# Substitutions in a minibinder against lasso peptide biosynthesis B2 protein

The target is lasso peptide biosynthesis B2 protein from Actinomycetes.

Target sequence: MSSPIYMEHRAQLSLSERWSARLAVAAAYFIVKLKPTLLVRVLRLSVVEQGQADYTEVERIRTSVNSVSPRCAGNGCLQRSVAVMLIARFRKIPLTWKSGFRIKPFVAHAWVELNGQPVGENIDLSNFFVSLSVGDKS

Starting binder sequence: HDSPAQRKYKRKLKRQLRKAYKKIKRKAKKSPKAVTEDDWFDFLITLIIIVANKVDMDVEKMLKDVKAIKQAQ

Predicted complex (target, then binder):
Amino acid sequence: MSSPIYMEHRAQLSLSERWSARLAVAAAYFIVKLKPTLLVRVLRLSVVEQGQADYTEVERIRTSVNSVSPRCAGNGCLQRSVAVMLIARFRKIPLTWKSGFRIKPFVAHAWVELNGQPVGENIDLSNFFVSLSVGDKS
Amino acid sequence: HDSPAQRKYKRKLKRQLRKAYKKIKRKAKKSPKAVTEDDWFDFLITLIIIVANKVDMDVEKMLKDVKAIKQAQ
Repeated sequence: MSSPIYMEHRAQLSLSERWSARLAVAAAYFIVKLKPTLLVRVLRLSVVEQGQADYTEVERIRTSVNSVSPRCAGNGCLQRSVAVMLIARFRKIPLTWKSGFRIKPFVAHAWVELNGQPVGENIDLSNFFVSLSVGDKS
Repeated sequence: HDSPAQRKYKRKLKRQLRKAYKKIKRKAKKSPKAVTEDDWFDFLITLIIIVANKVDMDVEKMLKDVKAIKQAQ
């Protein structure tokens, strides 16, 4: 839903982080308008198979996206998740992109996971029906 | 308050979701395994876009149906 992170505070970001987030958000704006099968191909190209990151690093990426984009901080979870995947690609961070829904109450959502853990999500995703996954290690 | 262009776009999104849903149901009648990953992406991405654009649409039956189909795969 709307992200309290953007509304509560704005993290101090380096110029590099700020511009990286702006570029990724701009790219994601166009990417989410693609035909869904092409969007998926972009997501698959963003997947990094090997690499290291901790939760805090990915959480900071997500915060940077929300800091530069009110839409990503709010109800633009698709654009947010794509932007995060793009930045993670450049930083060689292996993330999984996930999407799914809950029927009661109805919610549809897209997010990223690090090692199976959703990053920075304020909603309980354990009762979501996960329908799509890109970048899973099996 | 929607502009005329926004109303047209919302109608397009509703049609797109219904089309993707009907395709999934049609293929699932043959076999749950006939529904491809692309069919799922067409439906789910459109659903997320509908939520993001605050499109007023009753999706409960659709979601129950597609969940059951996915679980049968």

Every structure here is predicted, and every outcome comes from comparing computed interfaces rather than from measurement.

## p.Leu47Lys/p.Lys64Arg

In the starting binder, which serves as the first parent, p.Leu47Lys/p.Lys64Arg is predicted to be very harmful. The parent's Leu47, on helix 2, rests against target Phe101, Phe106 and Ala108, while its Lys64, on helix 3, meets target Ile103. The mutant cannot be placed reliably on the target. A charge in that hydrophobic patch is the likely cause, although the substitutions are not tested separately.

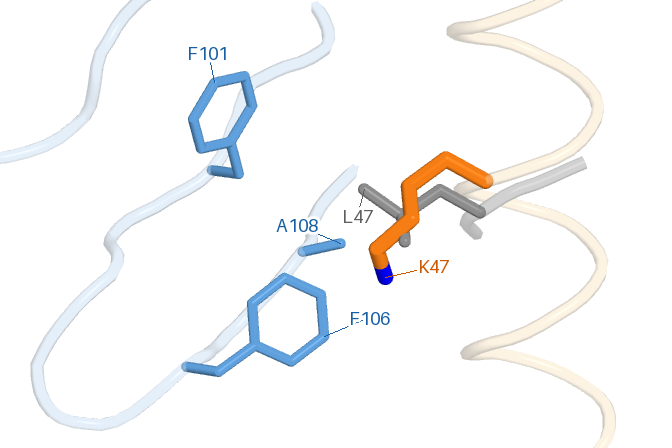
Binder p.Leu47Lys, with the old side chain gray, the new one orange, and target Phe101, Phe106 and Ala108 blue. Throughout, dashed lines are the polar contacts of just the one model drawn; the text goes by what most predictions agree on, which may be fewer bonds.

## p.Leu44Ile/p.Leu63Phe

With p.Leu44Ile/p.Leu63Phe, the modelled interface deteriorates sharply, so the parent stays. Binder Ile44 keeps leucine's contacts with target Ser131 and Leu132 and adds Phe101. Binder Phe63 holds on to target Ile103 and Phe106 but loses Phe101. Altered packing around that ring may matter, yet such modest shifts hardly explain the size of the loss.

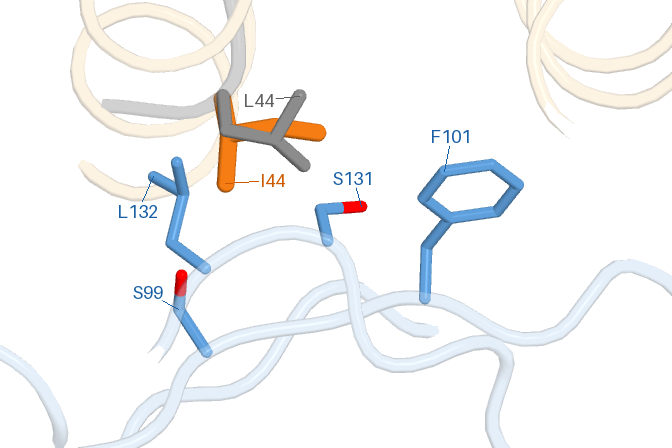
Binder p.Leu44Ile beside target Ser99, Phe101, Ser131 and Leu132.

## p.Ala52Glu

The substitution p.Ala52Glu is strongly favored by the calculation, and this mutant becomes the parent. Binder Ala52, on helix 2, offers only a backbone hydrogen bond to target Asn75. Glutamate forms a salt bridge with target Arg71, lies against Gly76 and Cys77, and hydrogen bonds to the backbone of Cys77 and Leu78. The gain plausibly comes from a larger side chain reaching this patch, though this mutant cannot show whether charge matters.

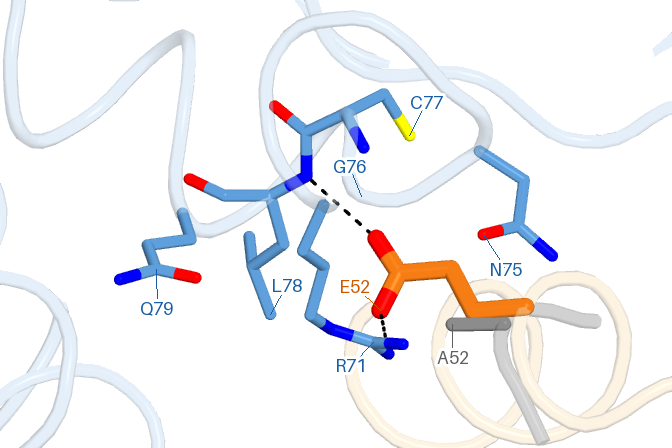
Binder p.Ala52Glu with target Arg71 and Asn75 through Gln79.

## p.Ile45Lys/p.Glu60Gln

The pair p.Ile45Lys/p.Glu60Gln is predicted to be harmless, but brings no gain and is not kept. Binder Ile45 sits among target Pro36, Leu39, Leu78 and Trp97. Lysine retains Leu39 and hydrogen bonds to the target backbone at Val32 and Leu34, which may offset the lost packing. On helix 3, binder Gln60 gives up the salt bridge to target Lys104 and only grazes Ile103.

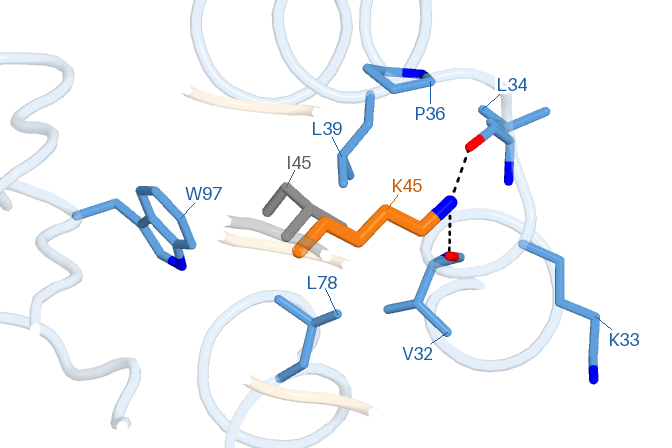
Binder p.Ile45Lys among target Val32, Leu34, Pro36, Leu39, Leu78 and Trp97.

## p.Glu52Asp/p.Leu63Ile

After p.Glu52Asp/p.Leu63Ile, predicted affinity is about the same, and the parent is retained. The binder's shorter Asp52 trades the salt bridge with target Arg71 for a backbone hydrogen bond, while still bonding to the backbone of Cys77 and Leu78. Binder Ile63 touches target Phe101, Ile103 and Phe106, just as leucine does. The salt bridge therefore appears dispensable.

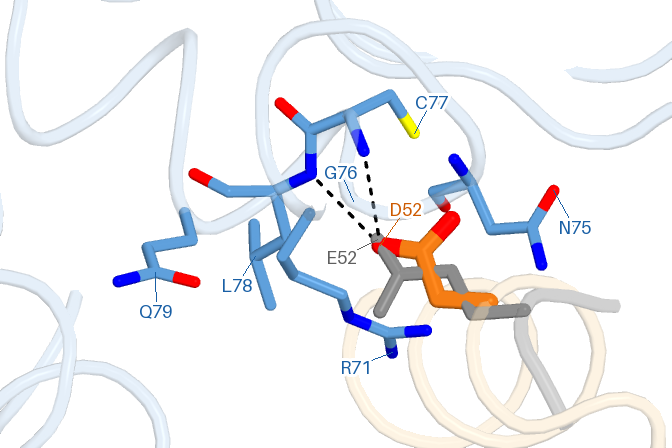
Binder p.Glu52Asp near target Arg71 and Asn75 through Gln79.

## p.Asp38Asn

Introducing p.Asp38Asn leaves the modelled interface essentially as good as before, and Asp38 stays. Either side chain on helix 2 leans on target Thr37, suggesting that this contact does not need a negative charge.

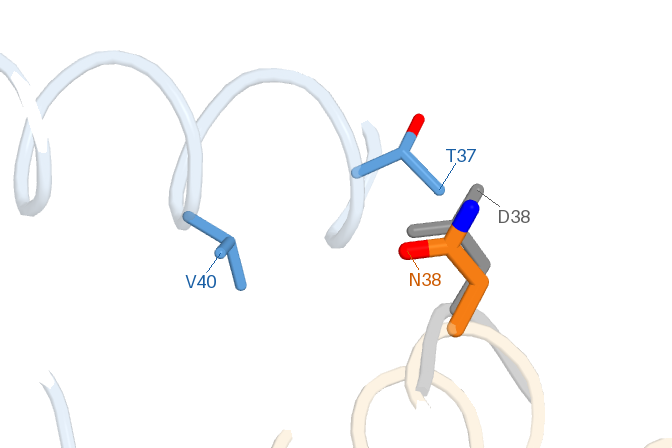
Binder p.Asp38Asn beside target Thr37 and Val40.

## p.Ile45Phe/p.Glu60Trp

The mutant p.Ile45Phe/p.Glu60Trp is disfavored by the calculation and is dropped. Binder Phe45 keeps target Pro36, Leu39 and Leu78 but loses Trp97. Binder Trp60 exchanges the salt bridge with target Lys104 for contact with Ile103. Both losses were tolerated in p.Ile45Lys/p.Glu60Gln, so aromatic bulk at one or both positions is a likelier explanation.

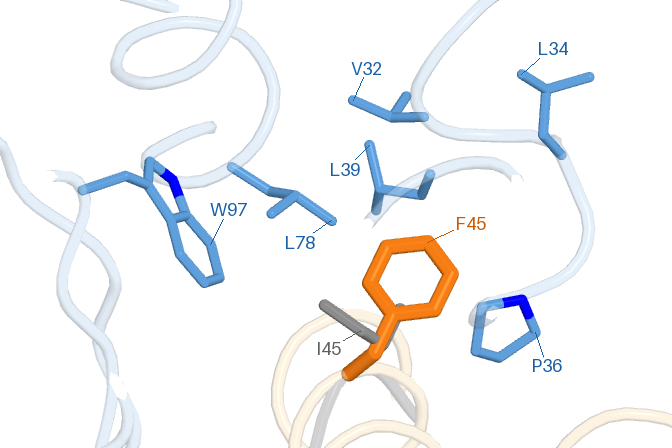
Binder p.Ile45Phe among target Pro36, Leu39, Leu78 and Trp97.

## p.Leu63Tyr/p.Gln71Leu

Together, p.Leu63Tyr/p.Gln71Leu make little difference to predicted affinity, and neither is adopted. Binder Tyr63 preserves the contacts with target Phe101, Ile103 and Phe106, and binder Leu71 still meets target Phe129. An aromatic ring can thus fit at position 63, so size alone is unlikely to explain the earlier result with p.Leu44Ile/p.Leu63Phe.

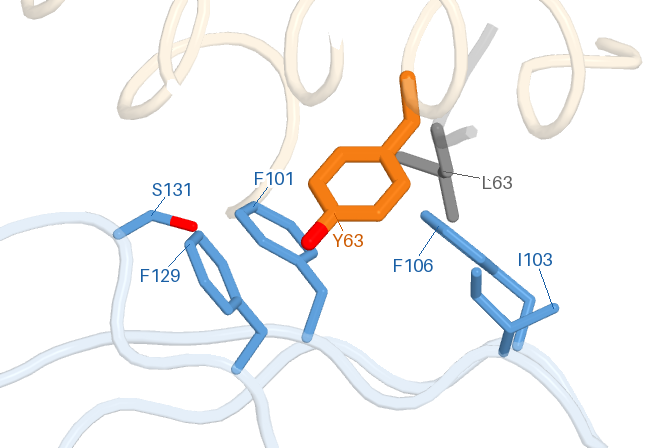
Binder p.Leu63Tyr with target Phe101, Ile103, Phe106, Phe129 and Ser131.

## p.Gln71Glu

Near the binder's C terminus, p.Gln71Glu is predicted to be neutral and is not carried forward. Glutamate rests on target Phe129 as glutamine does, and its charge finds no new partner.

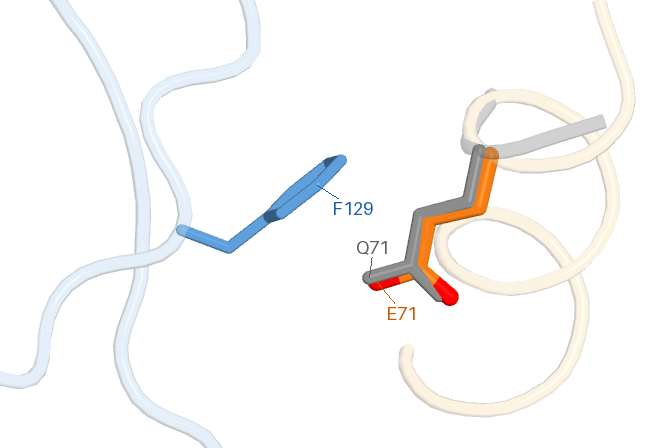
Binder p.Gln71Glu next to target Phe129.

## p.Val51Ser

With p.Val51Ser, predicted affinity increases, and Ser51 joins Glu52 in the parent. Binder Val51, on helix 2, contacts target Phe106 and Ala108. Serine keeps both and adds a hydrogen bond to the Ala108 backbone, the probable source of the gain. A small hydroxyl can satisfy a backbone group beside a hydrophobic patch, which valine's side chain cannot do.

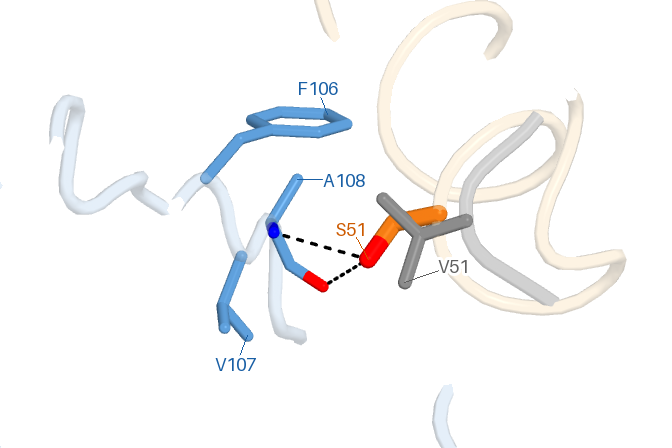
Binder p.Val51Ser alongside target Phe106, Val107 and Ala108.

## p.Gln71Glu in the Ser51 parent

Repeated in the new parent, p.Gln71Glu is neither favored nor disfavored by the calculation, so Gln71 remains. Target Phe129 is the binder residue's partner both before and after.

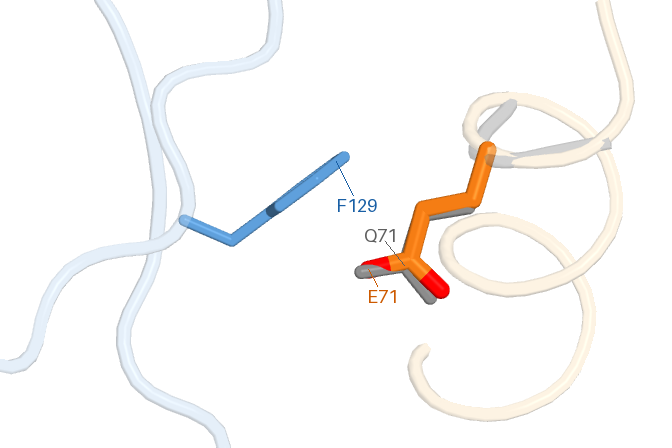
Binder p.Gln71Glu with target Phe129.

## p.Asp38Asn in the Ser51 parent

In this background, p.Asp38Asn is again predicted to be harmless, and again is not kept. The contact with target Thr37 survives, as one might expect from side chains so alike in shape.

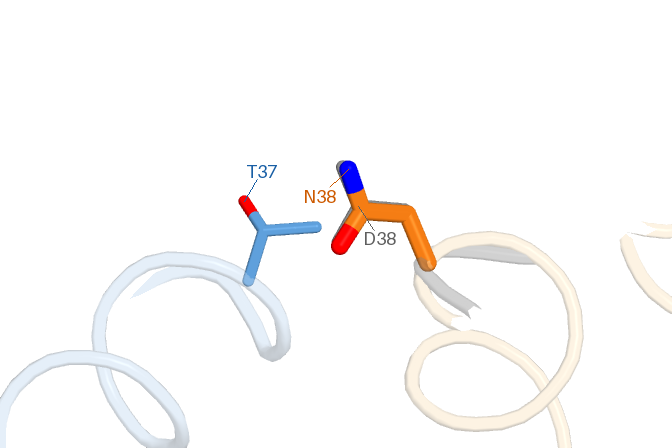
Binder p.Asp38Asn next to target Thr37.

## p.Lys70Ser/p.Gln71Leu

Under p.Lys70Ser/p.Gln71Leu, the modelled interface holds steady and the parent is unchanged. Binder Lys70 reaches target Phe129 and Ser131, whereas serine reaches only Phe129. Binder Leu71 maintains glutamine's contact with the same ring. This end of helix 3 seems to ask little of its side chains.

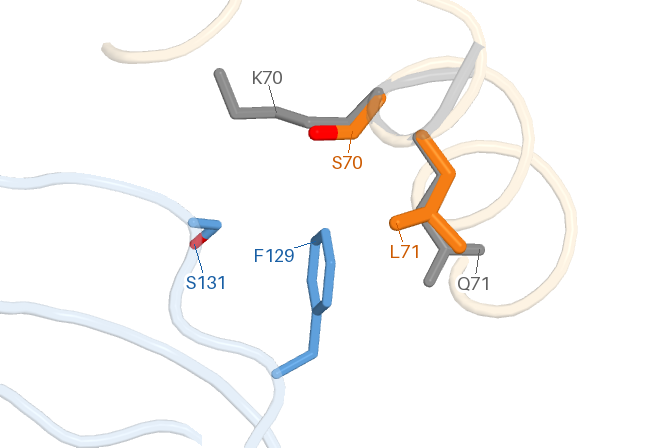
Binder p.Lys70Ser/p.Gln71Leu beside target Phe129 and Ser131.

## p.Ile48Phe

When p.Ile48Phe is introduced, predicted affinity decreases steeply, and the parent keeps isoleucine. Binder Ile48, on helix 2, touches target Ala108 and His109, and phenylalanine extends this to Leu78, Ser99 and Ala110. However, binder Glu52 loses its packing against target Gly76 and Cys77 and its hydrogen bond to the Leu78 backbone. The ring may be too large, disturbing its neighbour one helical turn away. More contacts need not mean a better fit.

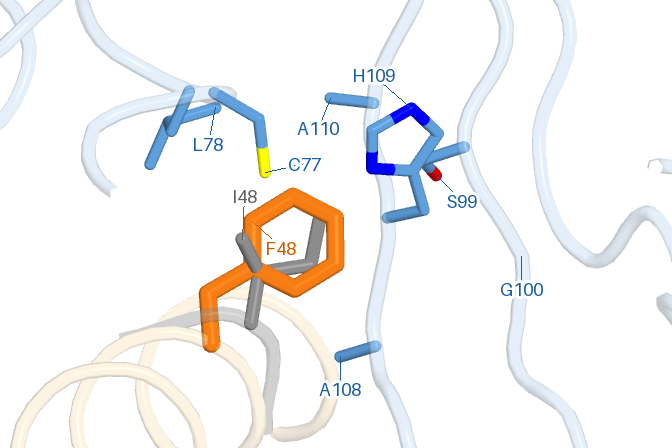
Binder p.Ile48Phe among target Cys77, Leu78, Ser99, Ala108, His109 and Ala110.

## p.Gln71Asn

The substitution p.Gln71Asn has no appreciable predicted effect and is set aside. The binder's shorter amide still reaches target Phe129, consistent with a permissive position.

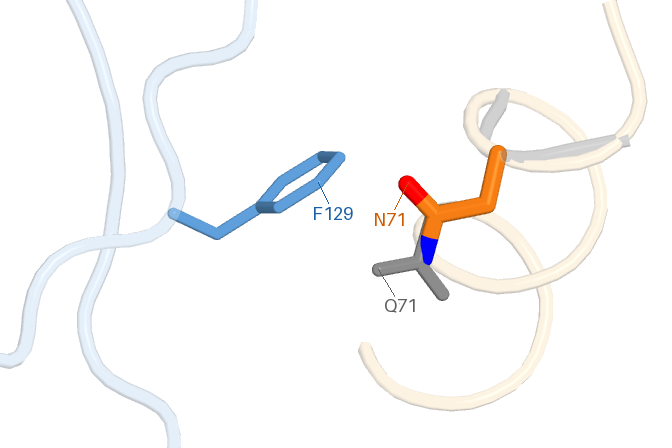
Binder p.Gln71Asn beside target Phe129.

## p.Phe41Ala/p.Leu44Phe

With p.Phe41Ala/p.Leu44Phe, the modelled interface improves, and both helix 2 substitutions enter the parent. Binder Phe41 contacts target Val40, Leu132 and Val134, while alanine meets Thr37 and Val40. Binder Phe44 keeps target Ser131 and Leu132 and gains Phe101.

The neighbours adjust too: binder Ile45 picks up target Val40 and Leu132, and binder Ile48 trades target Ala108 and His109 for Leu78. Moving the bulk one turn along the helix may let it seat better, but neither substitution can be credited alone.

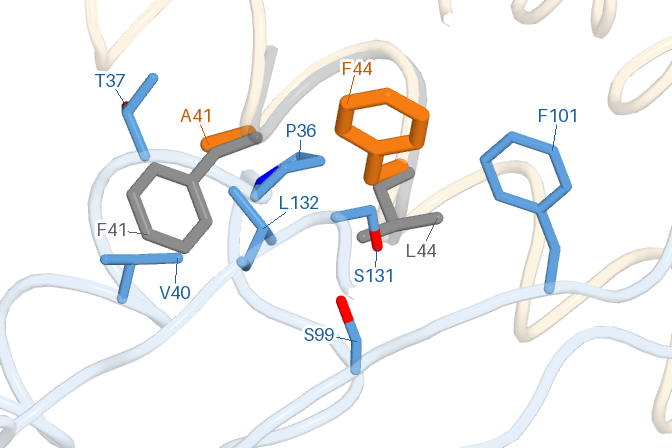
Binder p.Phe41Ala/p.Leu44Phe with target Thr37, Val40, Phe101, Ser131 and Leu132.

## p.Glu52Leu

The mutant p.Glu52Leu is computed to be on a par with the parent, which keeps Glu52. Leucine touches target Cys77 but forfeits the salt bridge to Arg71 and the backbone hydrogen bonds. This suggests that glutamate's advantage over alanine owes something to occupying the site, or that hydrophobic contact can stand in for polar bonds here.

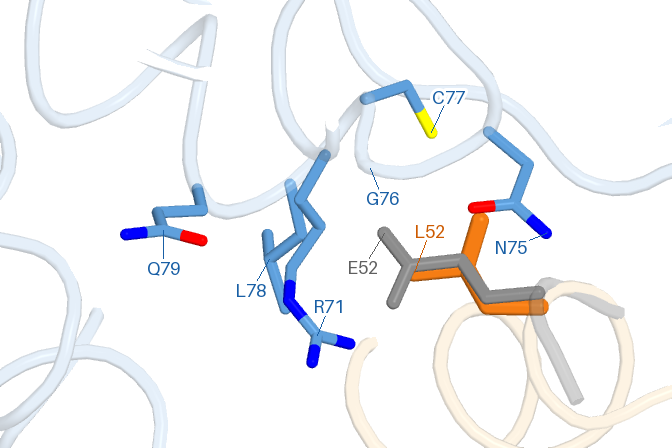
Binder p.Glu52Leu near target Arg71 and Asn75 through Gln79.

## p.Ala41Lys/p.Ile49Lys

The pair p.Ala41Lys/p.Ile49Lys is predicted to be harmless without helping, and is not adopted. Binder Lys41 keeps target Val40, swaps Thr37 for Pro36, and approaches the like charge of Arg44. Binder Lys49 retains isoleucine's contact with target Leu78 and adds a hydrogen bond to the Val32 backbone. The repulsion and the new bond may cancel, or both may be minor.

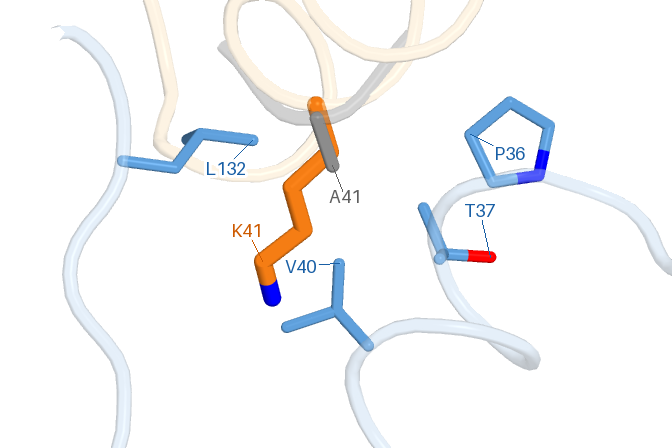
Binder p.Ala41Lys among target Pro36, Thr37, Val40 and Leu132.

## p.Phe41Ala/p.Leu44Phe/p.Val51Ser/p.Ala52Glu

The best design overall carries these four substitutions. Its interface is confidently predicted, and the calculation strongly favors it over the starting binder.

Final binder sequence: HDSPAQRKYKRKLKRQLRKAYKKIKRKAKKSPKAVTEDDWADFFITLIIISENKVDMDVEKMLKDVKAIKQAQ

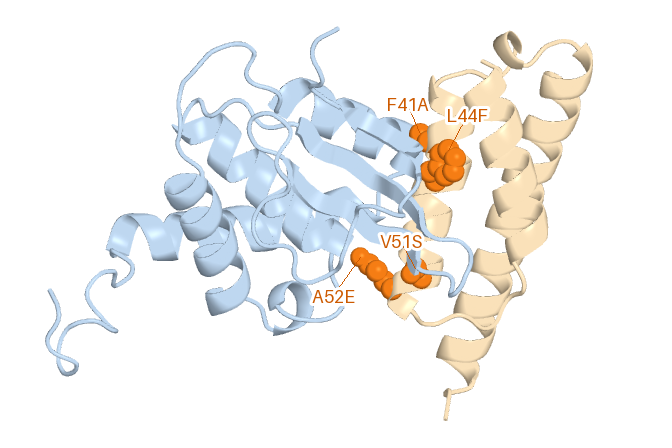
The whole final complex, with the target pale blue, the binder pale orange, and side chains that differ from the start as orange spheres.

## What this target wants from a binder

The predictions favor a hydrophobic face on helix 2, supported by helix 3. Binder Leu47 and Leu63 cover target Phe101 and Phe106, while binder Ile45 and Ile48 meet target Leu78 and Trp97. A small Ala41 combined with an aromatic Phe44 is preferred to the binder's original pair.

Beside this face, the calculation favors serine at binder position 51, bonding to the target's Ala108 backbone. Position 52 does best with more than alanine near target Cys77: glutamate serves, and mutants carrying aspartate or leucine fare similarly. Binder positions 38, 70 and 71 tolerate the substitutions tried without benefiting.

The predictions argue against phenylalanine at binder position 48. On the less direct evidence of paired substitutions, they also advise avoiding lysine at 47, Ile44 together with Phe63, and large aromatics at both 45 and 60.